# Mutation rounds on a nanobody against a TetR family regulator

The target is a TetR family transcriptional regulator from Pseudomonadota.

Target sequence: MAVKQRIRVGGRSARIQSAVHQAVRRLSAATNRDELTVPQIAAEAGVTPSTIYRRWGDLSALLADVAVQRLRPIADPEDTGAVASDLRVFIEQFMEEMSSPVGRALVRDVFSPSGETYPVQCGGFTREHLTTIVSRAKARGEAAFDIDEVIDHVVAPIIYHILYGDRELTLDYCHSLLDRVRSLPAETARPVRAPSLRANGSRERAPDDTAAKNLRLRRD

Starting nanobody: EVQLVESGGGVVQPGGSLRLSCAASGFFIEYFVLYWYRQAAGIERELIASITYGGRTKYVDSVKGRFTISRDNSENTMYLQMNSLRAEDTGLYYCTARFPNLFHPGLDDPQYWGQGTLVTVSS

The predicted pose of the binder on its target:
Amino acid sequence: MAVKQRIRVGGRSARIQSAVHQAVRRLSAATNRDELTVPQIAAEAGVTPSTIYRRWGDLSALLADVAVQRLRPIADPEDTGAVASDLRVFIEQFMEEMSSPVGRALVRDVFSPSGETYPVQCGGFTREHLTTIVSRAKARGEAAFDIDEVIDHVVAPIIYHILYGDRELTLDYCHSLLDRVRSLPAETARPVRAPSLRANGSRERAPDDTAAKNLRLRRD
Amino acid sequence: EVQLVESGGGVVQPGGSLRLSCAASGFFIEYFVLYWYRQAAGIERELIASITYGGRTKYVDSVKGRFTISRDNSENTMYLQMNSLRAEDTGLYYCTARFPNLFHPGLDDPQYWGQGTLVTVSS
């Protein structure tokens, strides 16, 4: 298999990809996804339909490429200070968000094109998250779980049921899957868990590019 | 056209309650992570609450236990229930919707903002 090369082209090529991806995301939220068309996306992105066909081949491949980008890790999984709770929190979030309407649409899009390019990438993202959790556990001196065991006994059953729609995915089910992971150390007394927006970490700069002129401060 | 319209702001005494609404049109909120921000006079706008696609909520410490964010995807509306209001809660309250990566919001995600609704807590 040929290695997929990341070509460093001029800013135009990266700008076009970004514009088309943003157009897909905006249109997906505003219309029925089954009704998306390449001409609609091209118009929203300010490009021609031929640009989209040349770059992605068809709509299915474009939607898969967008889905892969939306699933790509851009931050580490939550660090609770212990391996068992790190894994549990990650799998709970994974199940809840992947089974949401957005998550189900992304899964459908990843698998829609022929071939395995996009599914393989997404499997890699899951393994990357689990690897981070294992690495943190080892750095703390903890025994860690077997990544393949978690994929086989927890992640795969969750994805199966998302694809087939054959059962409700609940936190109890999620925890029952985790209970089957023999390599996972037992969860000790509950670590401190107060998920909150951190004052500095959750304070975003005021968006410079918003329709923010309507921030008229009036005290009436 | 795409709009977020806040309502429910007003003048209330300390210890009182208000419920803010944010109605969306032109898009389906179920595909967004939803946020409330507030801005007091002379202060940068601050994020105070969020709710994900899957319903996970987060709050800044100053409002935790007093404020509750919720969403009603069928009515295309989100809410902020504000209880035990204090003078320092006075400000403009904005709803916003972001279309982030599934697990991690990014700075360049598409986003929409409301125009704000004023909350004044005074005796």

All structures and effects on binding here are model predictions, not laboratory measurements.

## Round 1

The first mutation is arginine in place of Tyr112 (numbered sequentially along the chain), a CDR3 residue that grazes target Arg26. The predicted effect is negative. The model cannot place the variant reliably, though a positive charge near Arg26 could plausibly be repelled. The starting design remains the template.

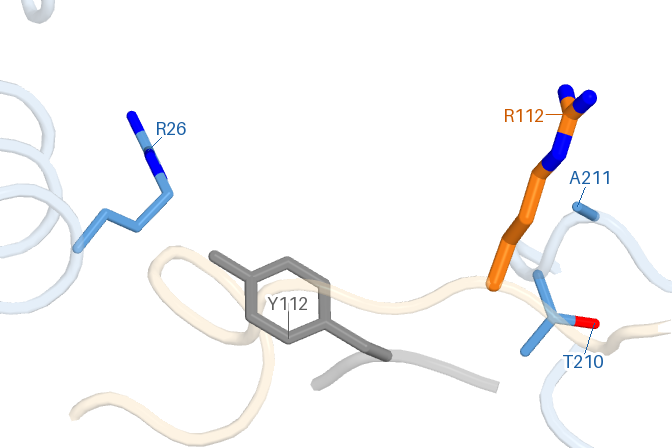
Arginine (orange) in place of Tyr112 (gray), overlaid on the template's pose, with target Arg26, Thr210 and Ala211 in blue. Here and below, any dashes link polar atoms that lie close in one sampled model; the text goes by what most predictions agree on, which may be fewer bonds.

## Round 2

The same site beside target Arg26 takes leucine in place of Tyr112. This variant scores below the template, and its binding mode is uncertain. Leucine is neutral, so charge cannot explain both results; loss of the aromatic ring may be the shared cause.

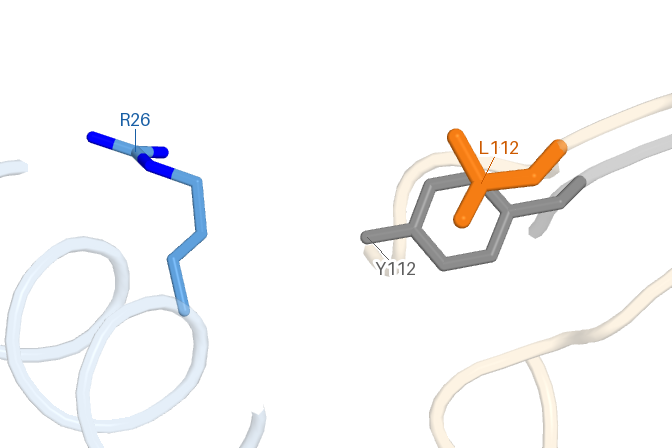
Leucine in place of Tyr112, with target Arg26.

## Round 3

CDR3 receives tyrosine in place of Phe99, whose ring rests against target Arg25 and Arg70. The variant is a better predicted binder and becomes the template. Tyr99 keeps both contacts and hydrogen-bonds to Arg70, while the nanobody resettles so that its Asn101 bonds to the backbone of target Arg70 and Arg72. These polar links probably contribute to the gain.

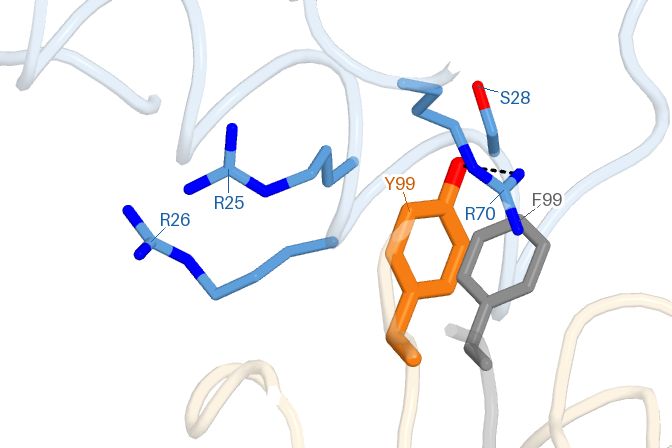
Tyrosine in place of Phe99, with target Arg25, Arg26 and Arg70.

## Round 4

Next is isoleucine in place of Leu107, a CDR3 residue lying against target Leu215. The mutation is predicted to impair binding. Ile107 finds no lasting partner, the nanobody moves, and its Tyr99 loses the hydrogen bond to target Arg70. Branching closer to the backbone may disturb the loop.

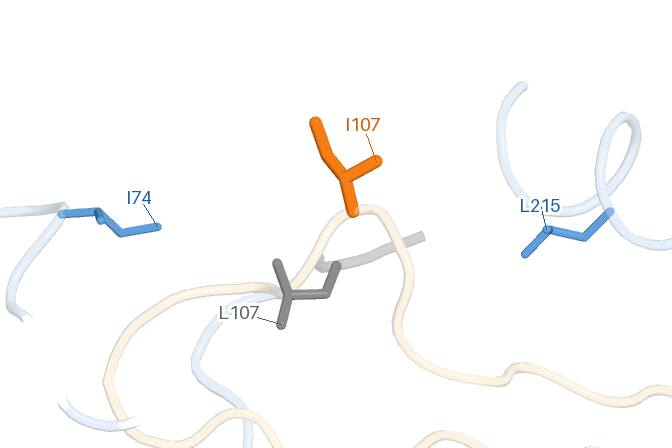
Isoleucine in place of Leu107, with target Ile74 and Leu215.

## Round 5

In CDR2, phenylalanine goes in place of Tyr53, which hydrogen-bonds to target Arg70 and contacts Val102. The result is a poorer predicted binder, with no dependable model of the complex. Only the hydroxyl is removed, suggesting that its hydrogen bonding matters.

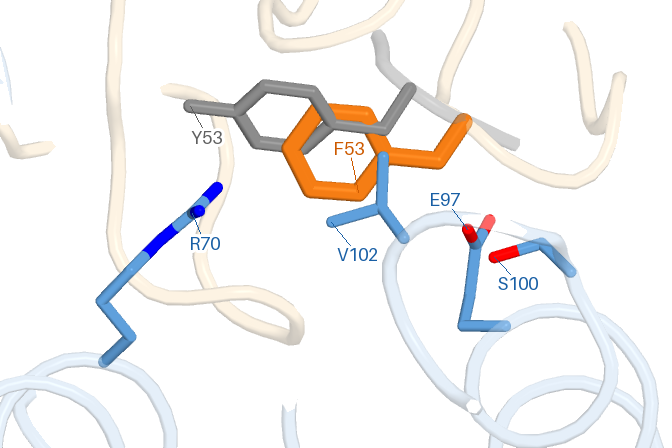
Phenylalanine in place of Tyr53, with target Arg70, Glu97 and Val102.

## Round 6

This round puts tyrosine in place of Pro105, a CDR3 residue in faint contact with target Leu215. The predicted effect is negative. Tyr105 reaches target Ala75, Asp76, Pro77 and Gln93, but the interface rearranges. The backbone of binder Phe103 trades target Gln93 for Glu97, and hydrogen bonds vanish from binder Thr52 to Glu97 and binder Asn101 to Arg72. The added packing apparently does not repay the disruption.

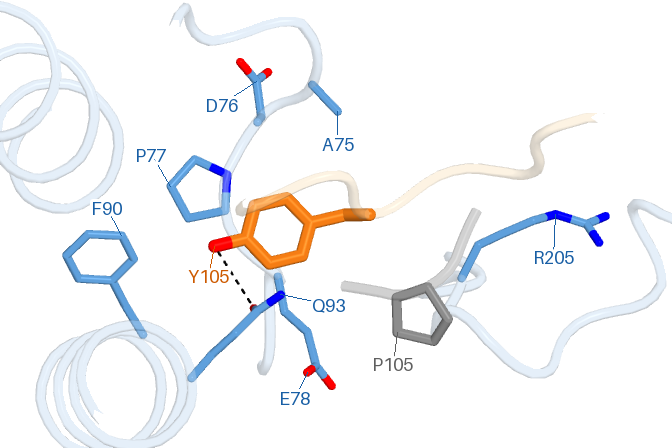
Tyrosine in place of Pro105, with the template overlaid on the new pose near target Ala75, Asp76, Pro77 and Gln93.

## Round 7

The mutation is isoleucine in place of His104, which sits in CDR3 against target Ile74 and Ala75 and hydrogen-bonds to the Ala75 backbone. The variant scores far below the template and cannot be docked with confidence. Isoleucine's side chain cannot hydrogen-bond, which may leave this target loop without a polar partner.

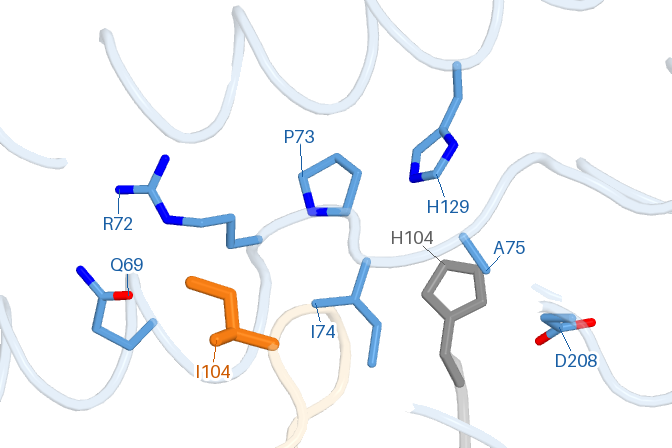
Isoleucine in place of His104, overlaid on the template's pose near target Pro73, Ile74 and Ala75.

## Round 8

Two CDR3 mutations come together: leucine in place of Tyr99 and serine in place of Pro100. Tyr99 contacts target Arg25 and Arg70, and both old residues hydrogen-bond to Arg70, Pro100 through its backbone. The pair is predicted to improve binding greatly and is carried forward.

In the altered pose, Leu99 lies against target Arg25 and Arg26, and binder Ser100 retains the backbone bond. Binder Asn101 gives up target Ile74 and its bonds to the Arg70 and Arg72 backbone, instead bonding to Arg25 and leaning on Arg70. Leucine may suit the arginines' hydrocarbon stems while serine frees the backbone, but neither mutation is tested alone.

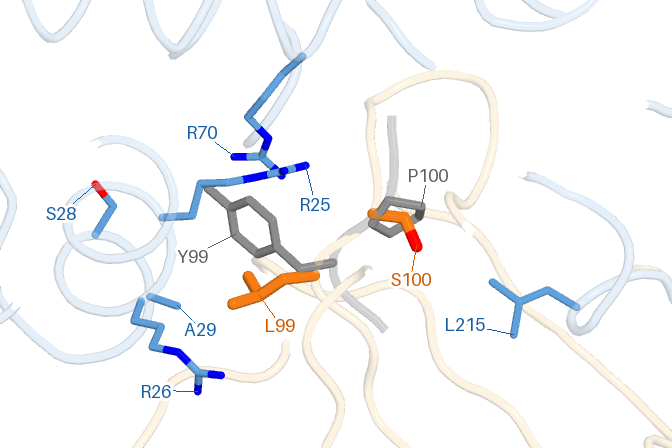
Leucine and serine in place of Tyr99 and Pro100, with target Arg25, Arg26 and Arg70.

## Round 9

CDR2 takes serine in place of Gly54, whose backbone hydrogen-bonds to target Glu97. The predicted effect is strongly negative. Ser54 keeps that bond, adds another and contacts target Glu96 and Glu97, so local contacts do not explain the drop. The extra bulk may displace the nanobody: its Leu99 leaves target Arg26, and its Asn101 swings from Arg25 back to the Arg70 and Arg72 backbone.

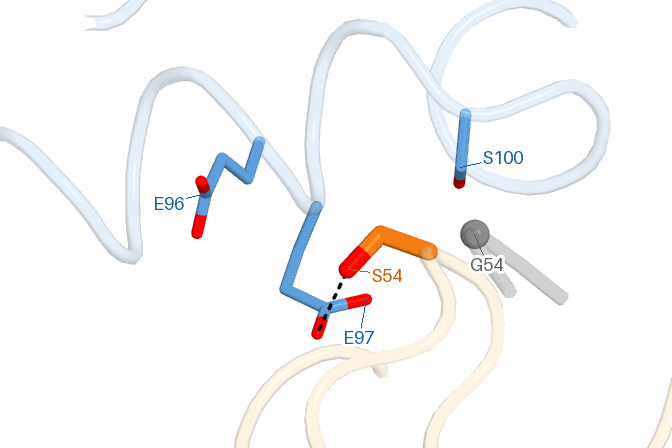
Serine in place of Gly54, with target Glu96, Glu97 and Ser100.

## Round 10

This variant has histidine in place of Phe28 in CDR1 and alanine in place of Gly106 in CDR3. Phe28 shares a backbone hydrogen bond with target Ala29 and covers Ala30 and Thr31; Gly106 skims target Ile74. The variant scores about level with the template, which is retained. The pose adjusts, His28 keeps only the backbone bond, and Ala106 still skims Ile74. The phenyl ring's packing may be dispensable.

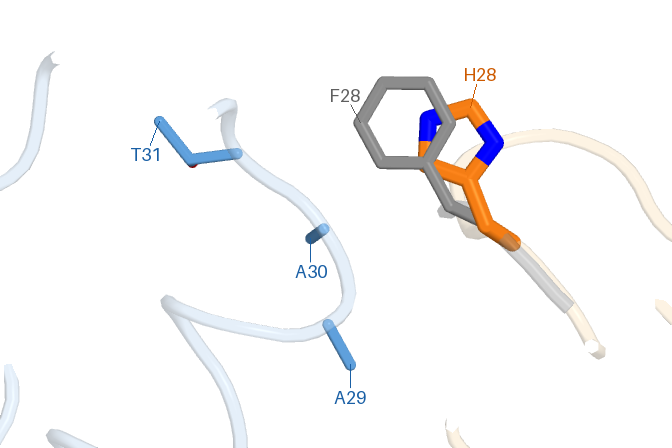
Histidine in place of Phe28, with target Ala29, Ala30 and Thr31.

## Round 11

Here CDR3 carries tyrosine in place of Ser100, whose backbone bonds to target Arg70. It is a much poorer predicted binder. Tyr100 makes no consistent contact, and as the nanobody moves, its Tyr53 loses the bond to Arg70 and its Arg56 leaves target Gln93 and Glu97. The ring is probably too large for a site that accepts proline or serine.

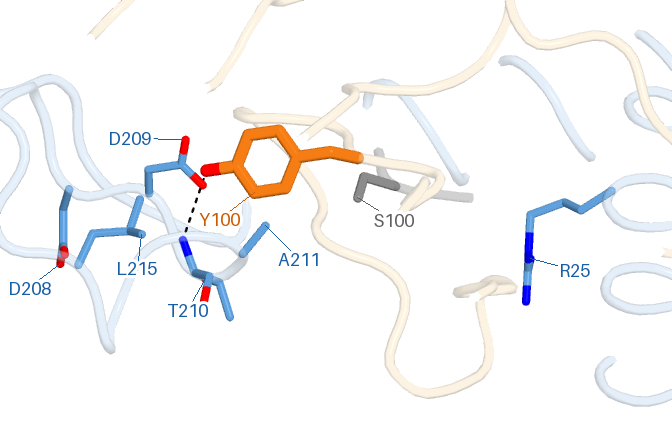
Tyrosine in place of binder Ser100, with target Arg25, Asp208 and Leu215.

## Round 12

CDR1 receives alanine in place of Tyr31, which touches target Ala29 and Val102. The variant scores above the template and replaces it. Ala31 keeps only the Ala29 contact, while binder Tyr53 gains a backbone hydrogen bond to target Glu97. Trimming the side chain may let CDR2 settle more favorably against that helix.

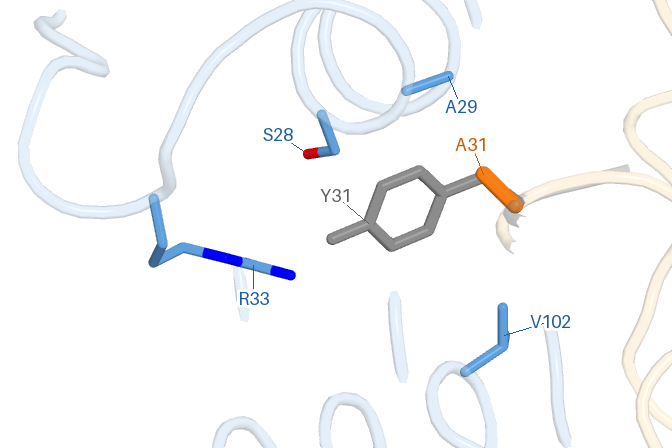
Alanine in place of Tyr31, with target Ala29, Arg33 and Val102.

## Round 13

Tryptophan goes in place of both Tyr53 and Gly106. In the template, Tyr53 bonds to target Arg70 and Glu97 and touches Val102, while Gly106 brushes target Ile74. The pair is predicted to impair binding severely. Trp53 meets target Arg70, Val102 and Leu106 without either hydrogen bond, and Trp106 has no stable partner. The repositioned binder also loses packing from its Ala31 to target Ala29 and its Arg56 to Glu96 and Glu97. Losing the hydroxyl would fit round 5, but either tryptophan could be responsible.

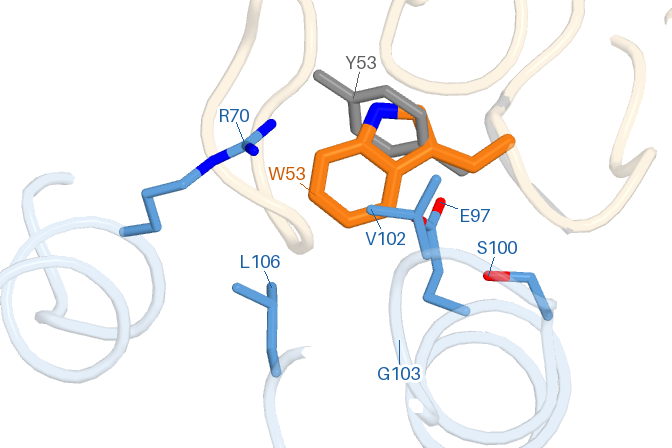
Tryptophan in place of Tyr53, with the template overlaid on the new pose near target Arg70, Glu97, Val102 and Leu106.

## Round 14

Alanine in place of Gly106, on the fringe of target Ile74, now appears alone. The predicted effect is roughly neutral, and the template stands. Ala106 remains marginal, while a change in pose costs binder Asp108 its backbone bond to target Gln22 and binder Pro110 its contact with Arg26. A methyl group seems tolerated here.

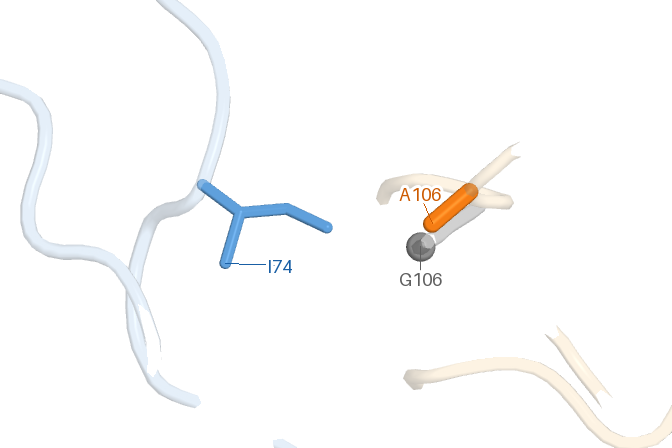
Alanine in place of Gly106, with the template overlaid on the new pose near target Ile74.

## The best design and what the target favors

The round 12 variant is the best of the series and a far better predicted binder than the start, differing from it at Ala31, Leu99 and Ser100.

Final sequence: EVQLVESGGGVVQPGGSLRLSCAASGFFIEAFVLYWYRQAAGIERELIASITYGGRTKYVDSVKGRFTISRDNSENTMYLQMNSLRAEDTGLYYCTARLSNLFHPGLDDPQYWGQGTLVTVSS

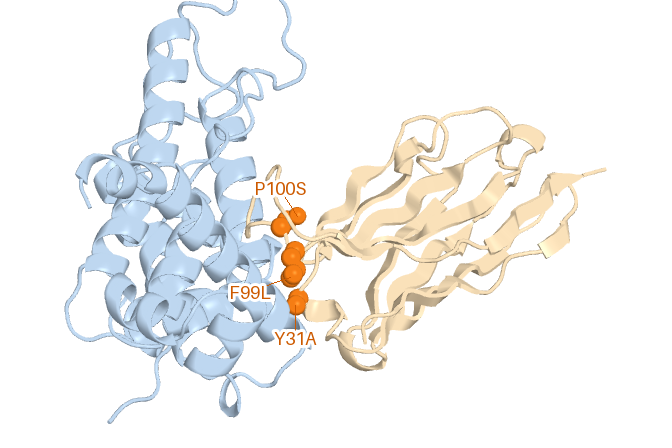
The final complex, with the target pale blue, the nanobody pale orange and its changed side chains as orange spheres.

The predictions favor a CDR3 with a hydrophobic center and polar flanks. In the confidently modelled final interface, binder Leu102 and Phe103, never varied here, cover a patch including target Leu71, Phe94, Met98 and Leu106. Binder His104 meets the target's Ile74 and Ala75 loop, where histidine is much preferred to isoleucine. Around target Arg25 and Arg70, the favored combination is leucine at binder position 99 with a small serine at 100, supported by an Asn101 hydrogen bond and an Asp109 salt bridge to Arg25.

In CDR2, the predictions favor tyrosine at 53, with its bond to target Arg70, and glycine at 54, while binder Thr52 and Arg56 engage the acidic Glu97 and Glu96. Alanine is preferred at binder position 31, and Pro105, Leu107 and Tyr112 outperform their tested replacements. The changes to avoid are added bulk at 54, large rings at 100 or 105, and loss of the polar groups at 53 and 104. Extra local contacts can accompany poorer predicted binding when the rest of the interface moves.